# A helix and a strand against a bacterial tautomerase

The target was a tautomerase from Gammaproteobacteria: MPVVTIQQSPGRTKEQKQLLIKRITEAFEEAYGMPPEGVTVFFQNFDDEHWGKGGYLHADRDVT

The starting design was a minibinder of 85 residues: SEAAREAAQRSRQDELLLRLVGRAIAEMRGGNPFAIASFARSARAEVDKARRLERAGRLGKDITAVLNVLDEDGDPLAEVRIEIS

The predicted pose of the binder on its target:
């Protein structure tokens, strides 16, 4: 049973997340013939102060 | 051979899945087209590893892939982890 975990910035609406879940579920059905009920999707939100890259918080990515 | 045909079909299914998921995420992130190309490149090796382990019976039918979704500046806004069990 596939599990998709999406780590993202906050701000997507319920409707946007619903559409994304639908599209991902359809992708599994199209690619593998998998029943829609077998696809699980999680969202995890990280604002700019809760993740980083290149040694900097994302909030500090343009520090000059 | 039959085994070779099945492996090729599985590989095409995996590639199609990763492309469709990457496109869906890019559409939700404002249509950044480079997210799809970056996803396809970075995830393919991980999918190939998972398929080798699956064939050896070590992971069952699980597939794990990592999708990096890029913002308009080319920086990751999200990472998608896909596990198939």

The site combined a helix and a β-strand of the target. The binder's first helix lay along the target helix, from Q16 and L20 at one end to a largely nonpolar patch of A27, F28, A31 and Y32 at the other. The binder's second strand paired with the target strand through backbone hydrogen bonds to target V3, T5 and Q7. The loop leading into that binder strand rested against target W51 and H58.

All structures and binding outcomes described here were predicted by a computational model, and none was measured in an experiment. Each variant carried one binder mutation and was compared with the running best, initially the starting design.

## The loop and the helical face

P76E, in the binder's loop, left the ranking about where it was. The proline had rested on target W51, whereas the glutamate found no steady partner; elsewhere, binder L16 gained contact with target E30. The proline's contact with the indole ring appeared dispensable, but the mutation offered no advantage and was not kept.

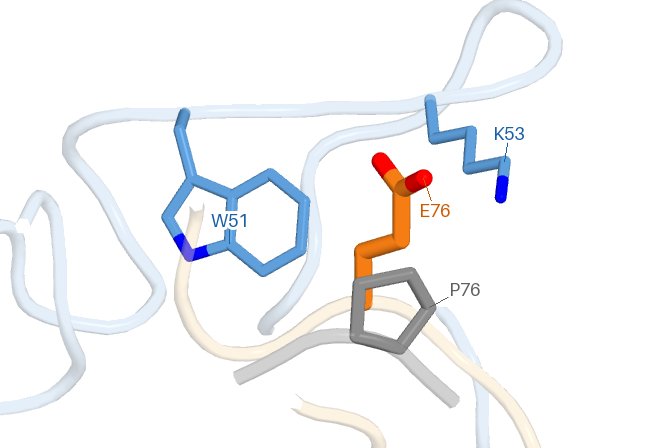
P76E beside target W51 and K53, with the old side chain in gray, the new one in orange and target residues in blue. In every panel, a dashed line is a polar contact in that particular model; the text counts only contacts that most of the models share.

L17P, in the first helix, made the modelled interaction far weaker. The leucine had packed against target A27, F28 and Y32, and with proline the binder could no longer be placed reliably. Proline lacks both leucine's reach and the amide hydrogen that a helix needs, so lost packing and a distorted helix may both have contributed.

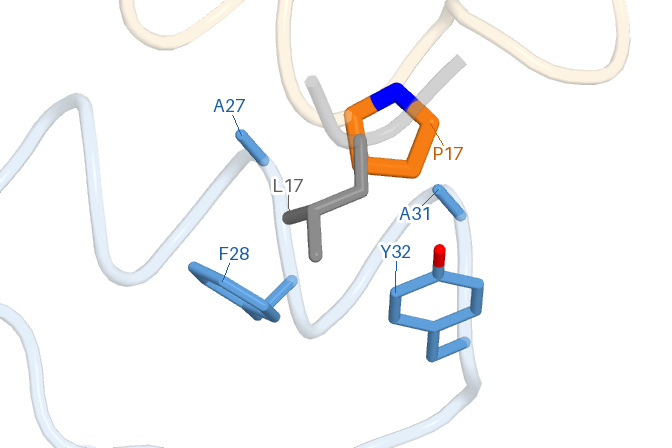
L17P with target A27, F28, A31 and Y32.

Predicted affinity decreased with L20S, one turn further along. Binder L20 had covered target A27 and E30, while the serine variant had no dependable binding geometry. A small hydroxyl side chain probably could not replace that nonpolar cover, and serine also favors helices less than leucine does.

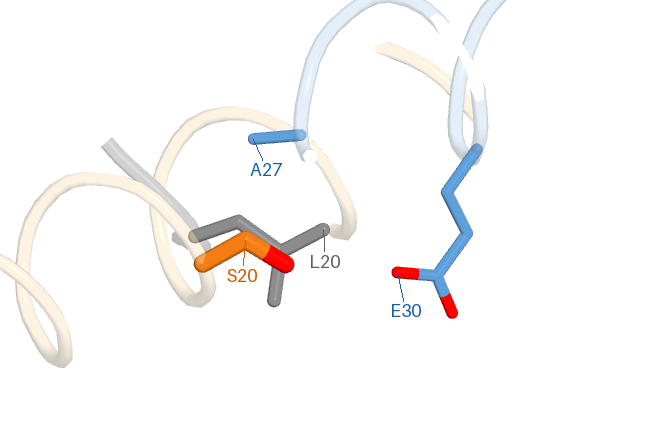
L20S with target A27 and E30.

A24L, on the same helical face, ranked far lower. The alanine had sat against target R23, and with leucine the arrangement of the complex became uncertain. A likely reading is that the helices approached too closely here to admit a larger side chain. The starting design remained the running best.

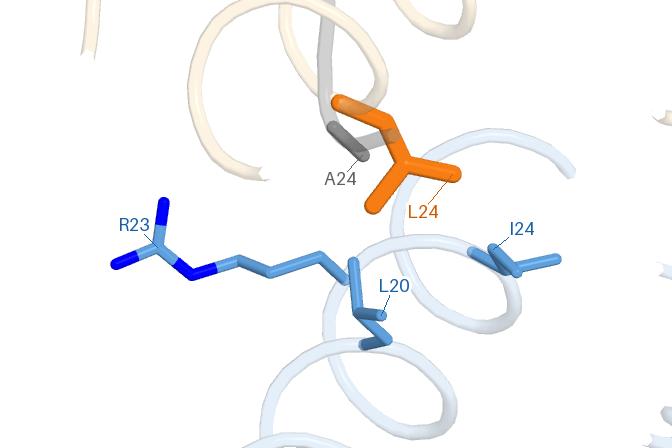
A24L with target L20, R23 and I24.

D14L, earlier in the helix, made the modelled interaction far stronger and became the running best. The aspartate had formed a hydrogen bond with target Y32, which the leucine only grazed. Elsewhere, binder I25 and R29 gained packing against target L20 and R12, respectively, and binder L77 formed a backbone hydrogen bond with target S9. Binder I82 lost contact with target F28, and binder S85 lost a hydrogen bond to the backbone of target M1.

The leucine's own contact was too slight to explain the gain. Removing a carboxylate from the edge of a nonpolar patch may have saved more in desolvation than its hydrogen bond was worth, and let the interface settle differently.

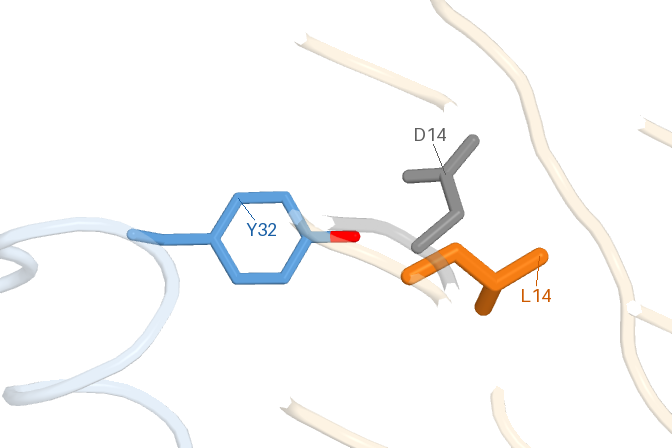
D14L with target Y32.

## The paired strands

E79I, in the binder's second strand, increased predicted affinity and was carried forward with D14L. Both residues made the same backbone hydrogen bond with target Q7, so the contacts did not explain the difference. Isoleucine is β-branched and favors an extended backbone, which may have steadied the strand for pairing.

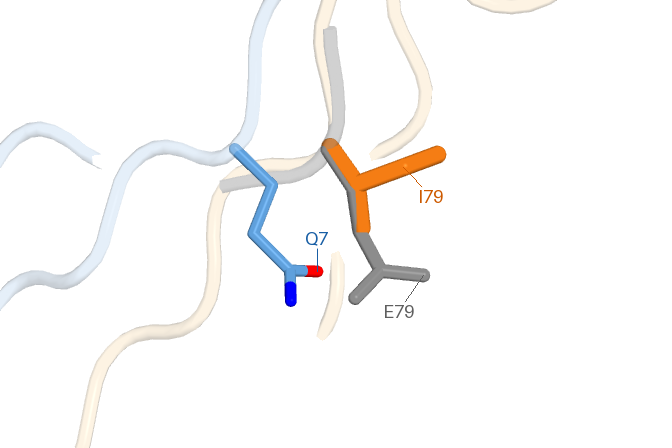
E79I with target Q7.

At the neighboring strand position, A78S ranked level with the running best and was set aside. Serine packed against target Q8 as alanine had, and its hydroxyl added no hydrogen bond to the target. Either small residue seemed to fit.

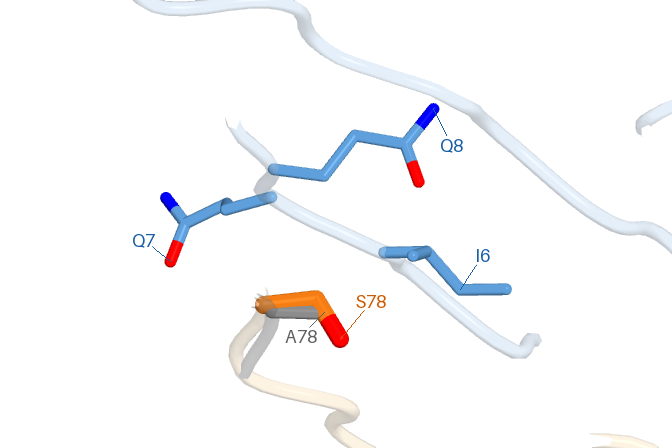
A78S with target I6, Q7 and Q8.

Predicted affinity hardly moved with I82F, further along the strand. Phenylalanine kept the isoleucine's contact with target V4 and also reached target F28, but binder I25 and R29 lost their packing against target L20 and R12. The local gain may have been offset by these distant losses, and isoleucine was retained.

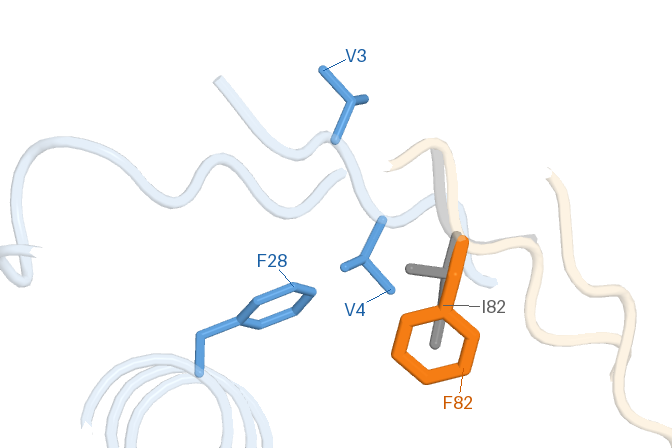
I82F with target V3, V4 and F28.

## The end of the helix and the loop

M28Y, near the end of the first helix, ranked higher and joined D14L/E79I in the running best. Methionine had packed against target R12 and L20. Tyrosine kept those contacts, extended them to target Q16 and K17, and formed a hydrogen bond with target Q8; binder E27 also came against target L19. The site offered both aliphatic surface and polar groups, which probably suited a broad ring tipped with a hydroxyl.

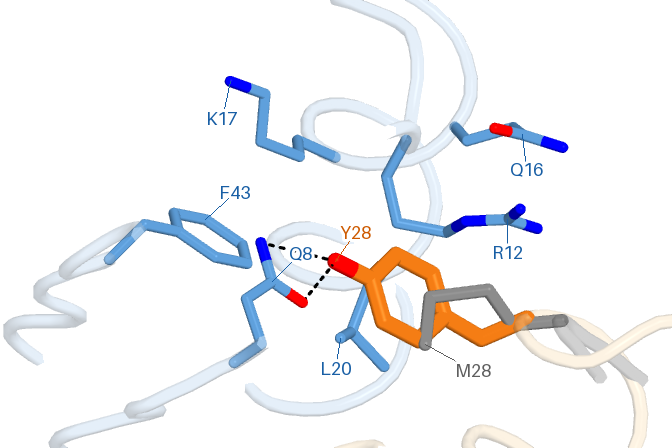
M28Y with target Q8, R12, Q16, K17, L20 and F43.

P76F, back in the loop, left the modelled interaction essentially unchanged and was not adopted. Phenylalanine lay against target W51, as proline had, and also touched target Q8. Since glutamate had likewise been neutral here, the amount of packing at this position seemed to matter little.

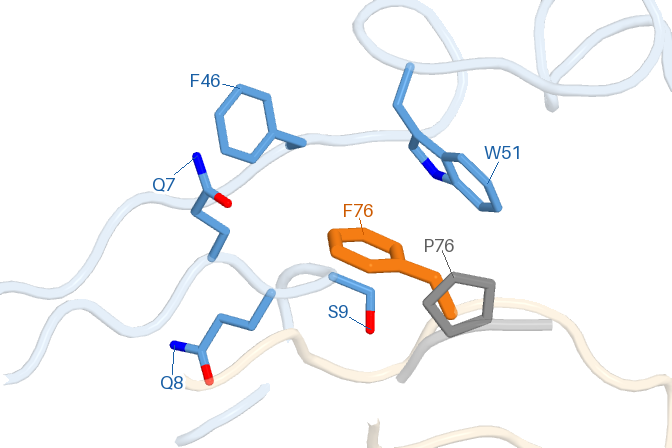
P76F with target Q7, Q8, S9, F46 and W51.

The charge reversal E27R, near the end of the helix, ranked about the same. Glutamate had packed against target L19 and formed a salt bridge with target R23. Arginine gave up both and lay against target R23 despite their like charges. Solvent may have screened these charges enough to blunt attraction and repulsion alike. Glutamate stayed.

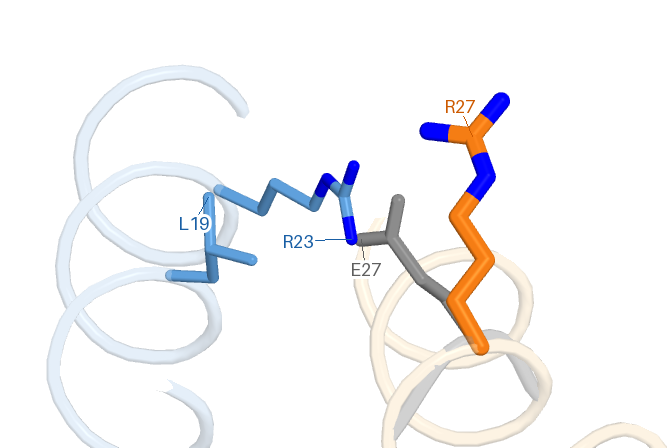
E27R with target L19 and R23.

D75T, in the loop, had no appreciable effect on predicted affinity and was not kept. Aspartate had formed a salt bridge with target K53 and touched target H58, whereas threonine packed against target W51. The new contact may have compensated for the old ones, or neither arrangement contributed much.

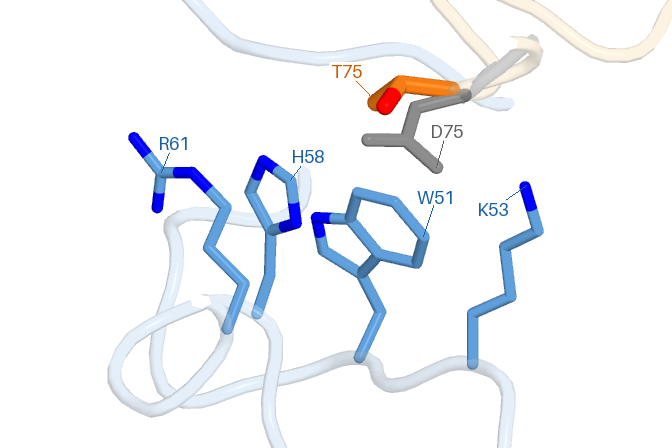
D75T with target W51, K53, H58 and R61.

The ranking held steady with L77F, at the start of the second strand. The backbone hydrogen bond with target S9 persisted, and the ring added packing against target S9 and R12, while binder R29 lost its packing on that arginine. One contact seemed largely to have replaced another, and leucine remained.

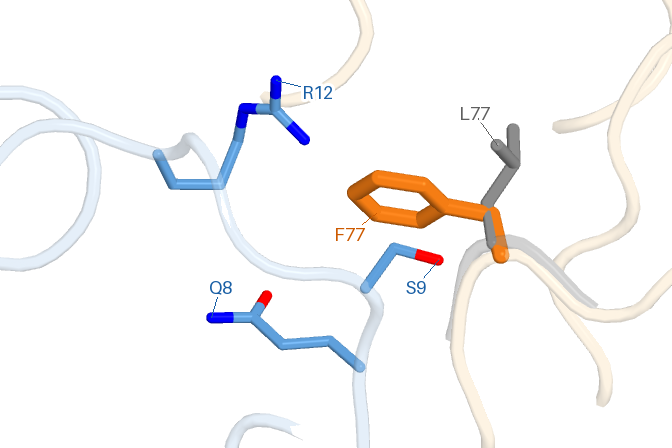
L77F with target Q8, S9 and R12.

E27D, which shortened the acidic side chain on the helix, made the modelled interaction neither clearly stronger nor weaker. Aspartate preserved the salt bridge with target R23 but no longer reached target L19, suggesting that this packing was expendable. The running best was unchanged.

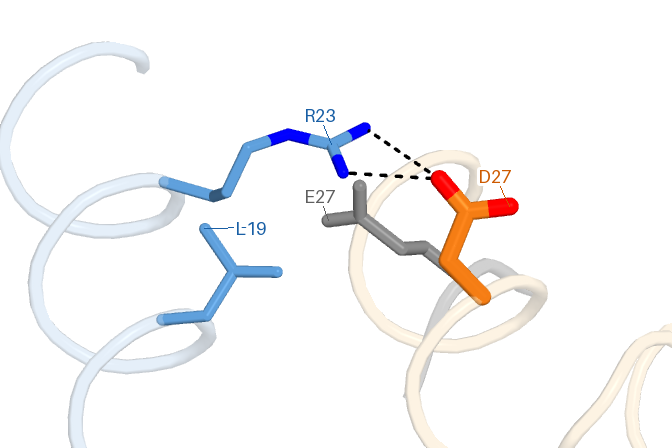
E27D with target L19 and R23.

## The margins of the helical face

L14F ranked alongside the running best, which kept its leucine. Like leucine, phenylalanine only brushed target Y32. The equivalence of two differently shaped nonpolar residues supported the idea that D14L had helped by removing the aspartate more than by creating a specific fit.

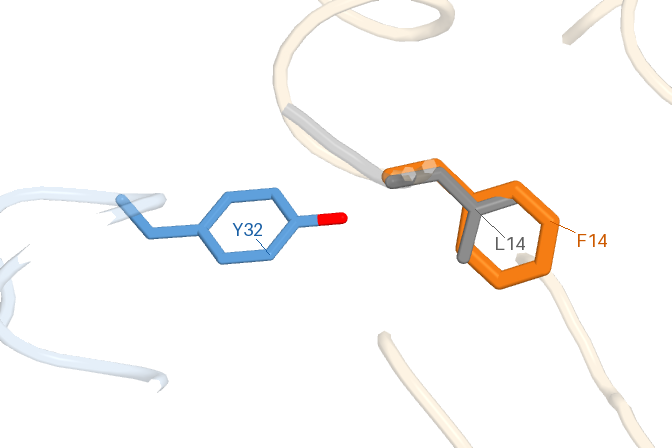
L14F with target Y32.

With E27Y, toward the other end of the helical face, predicted affinity stayed much the same. Tyrosine maintained the packing against target L19 but could not form the salt bridge with target R23. The ring reached no new partner, and the mutation was dropped.

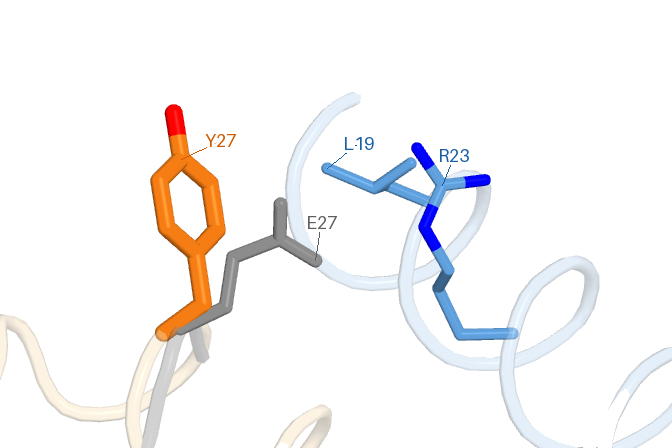
E27Y with target L19 and R23.

E27Q also left the ranking unmoved and was not carried forward. Glutamine, close to glutamate in shape but uncharged, retained contact with target L19 without the salt bridge to target R23. Acidic, basic, aromatic and amide side chains had all fared alike, so binder position 27 probably contributed little to recognition.

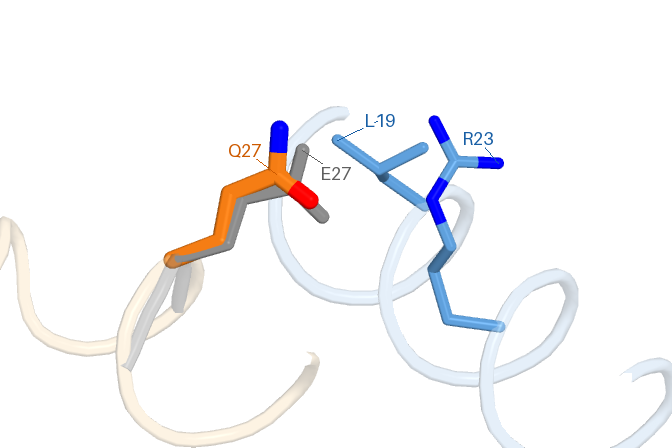
E27Q with target L19 and R23.

## The strand beside target V3 and V4

I82V made little difference to the modelled interaction, and isoleucine stayed. Valine, shorter by a carbon but still β-branched, packed against target V4 just as isoleucine had. Together with I82F, this suggested that the position accepted nonpolar residues over a range of sizes.

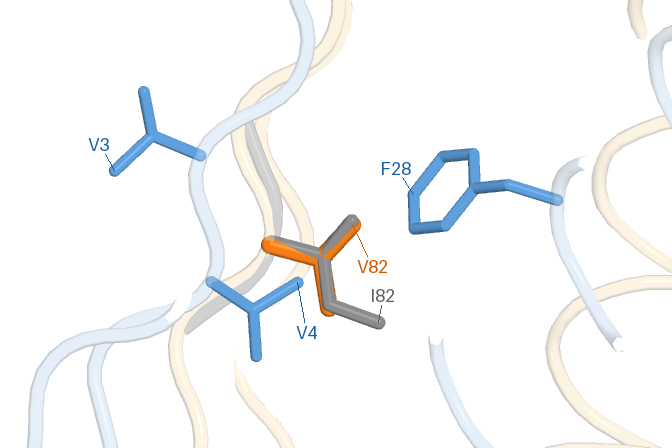
I82V with target V3, V4 and F28.

E83N, next along the strand, gave about the same predicted affinity and was not retained. Asparagine made the same backbone hydrogen bond with target V3 as glutamate. The contact ran through the main chain, which plausibly explained why the side chain could change.

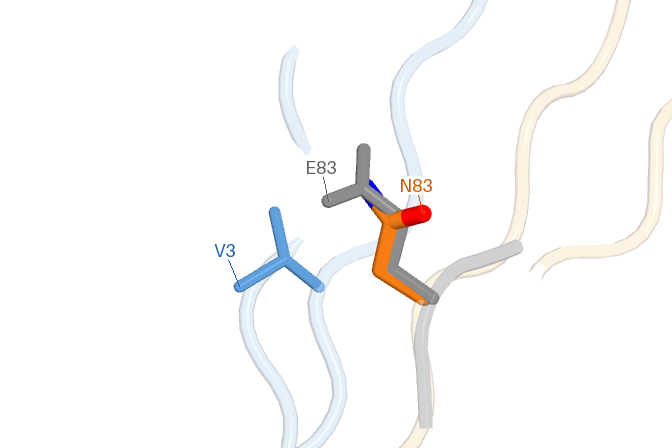
E83N with target V3.

## The interface as a whole

The best design overall was D14L/M28Y/E79I, which ranked far higher than the start and had a confidently predicted interface.

Its sequence was: SEAAREAAQRSRQLELLLRLVGRAIAEYRGGNPFAIASFARSARAEVDKARRLERAGRLGKDITAVLNVLDEDGDPLAIVRIEIS

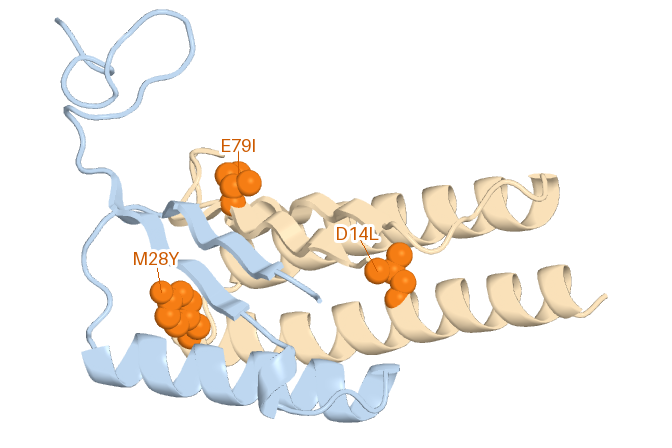
The whole final complex, with the target in pale blue, the binder in pale orange and the side chains changed by D14L/M28Y/E79I as orange spheres.

The predictions favored a binder helix fitted closely to the target helix. Leucines at binder positions 17 and 20 covered the surface around target A27, and a small alanine at position 24 lay against target R23. Position 14 did better with a nonpolar residue than with aspartate beside target Y32. At position 28, tyrosine was preferred to methionine, combining broader packing with a hydrogen bond to target Q8.

Along the strand, the favored design paired its backbone with target V3, T5, Q7 and S9, with isoleucine preferred to glutamate at binder position 79. Its nonpolar V80, I82 and I84 met target I6, V4 and the F28/Y32 patch, respectively, although only position 82 among these was varied. Binder positions 27, 75 to 78, 82 and 83 tolerated the mutations tried, and neither the salt bridge to target R23 nor that to target K53 appeared necessary.

The changes that the predictions argued against all lay on the helical face: proline at binder position 17, a small polar residue at 20, added bulk at 24, and an acidic side chain at 14, even one that made a hydrogen bond.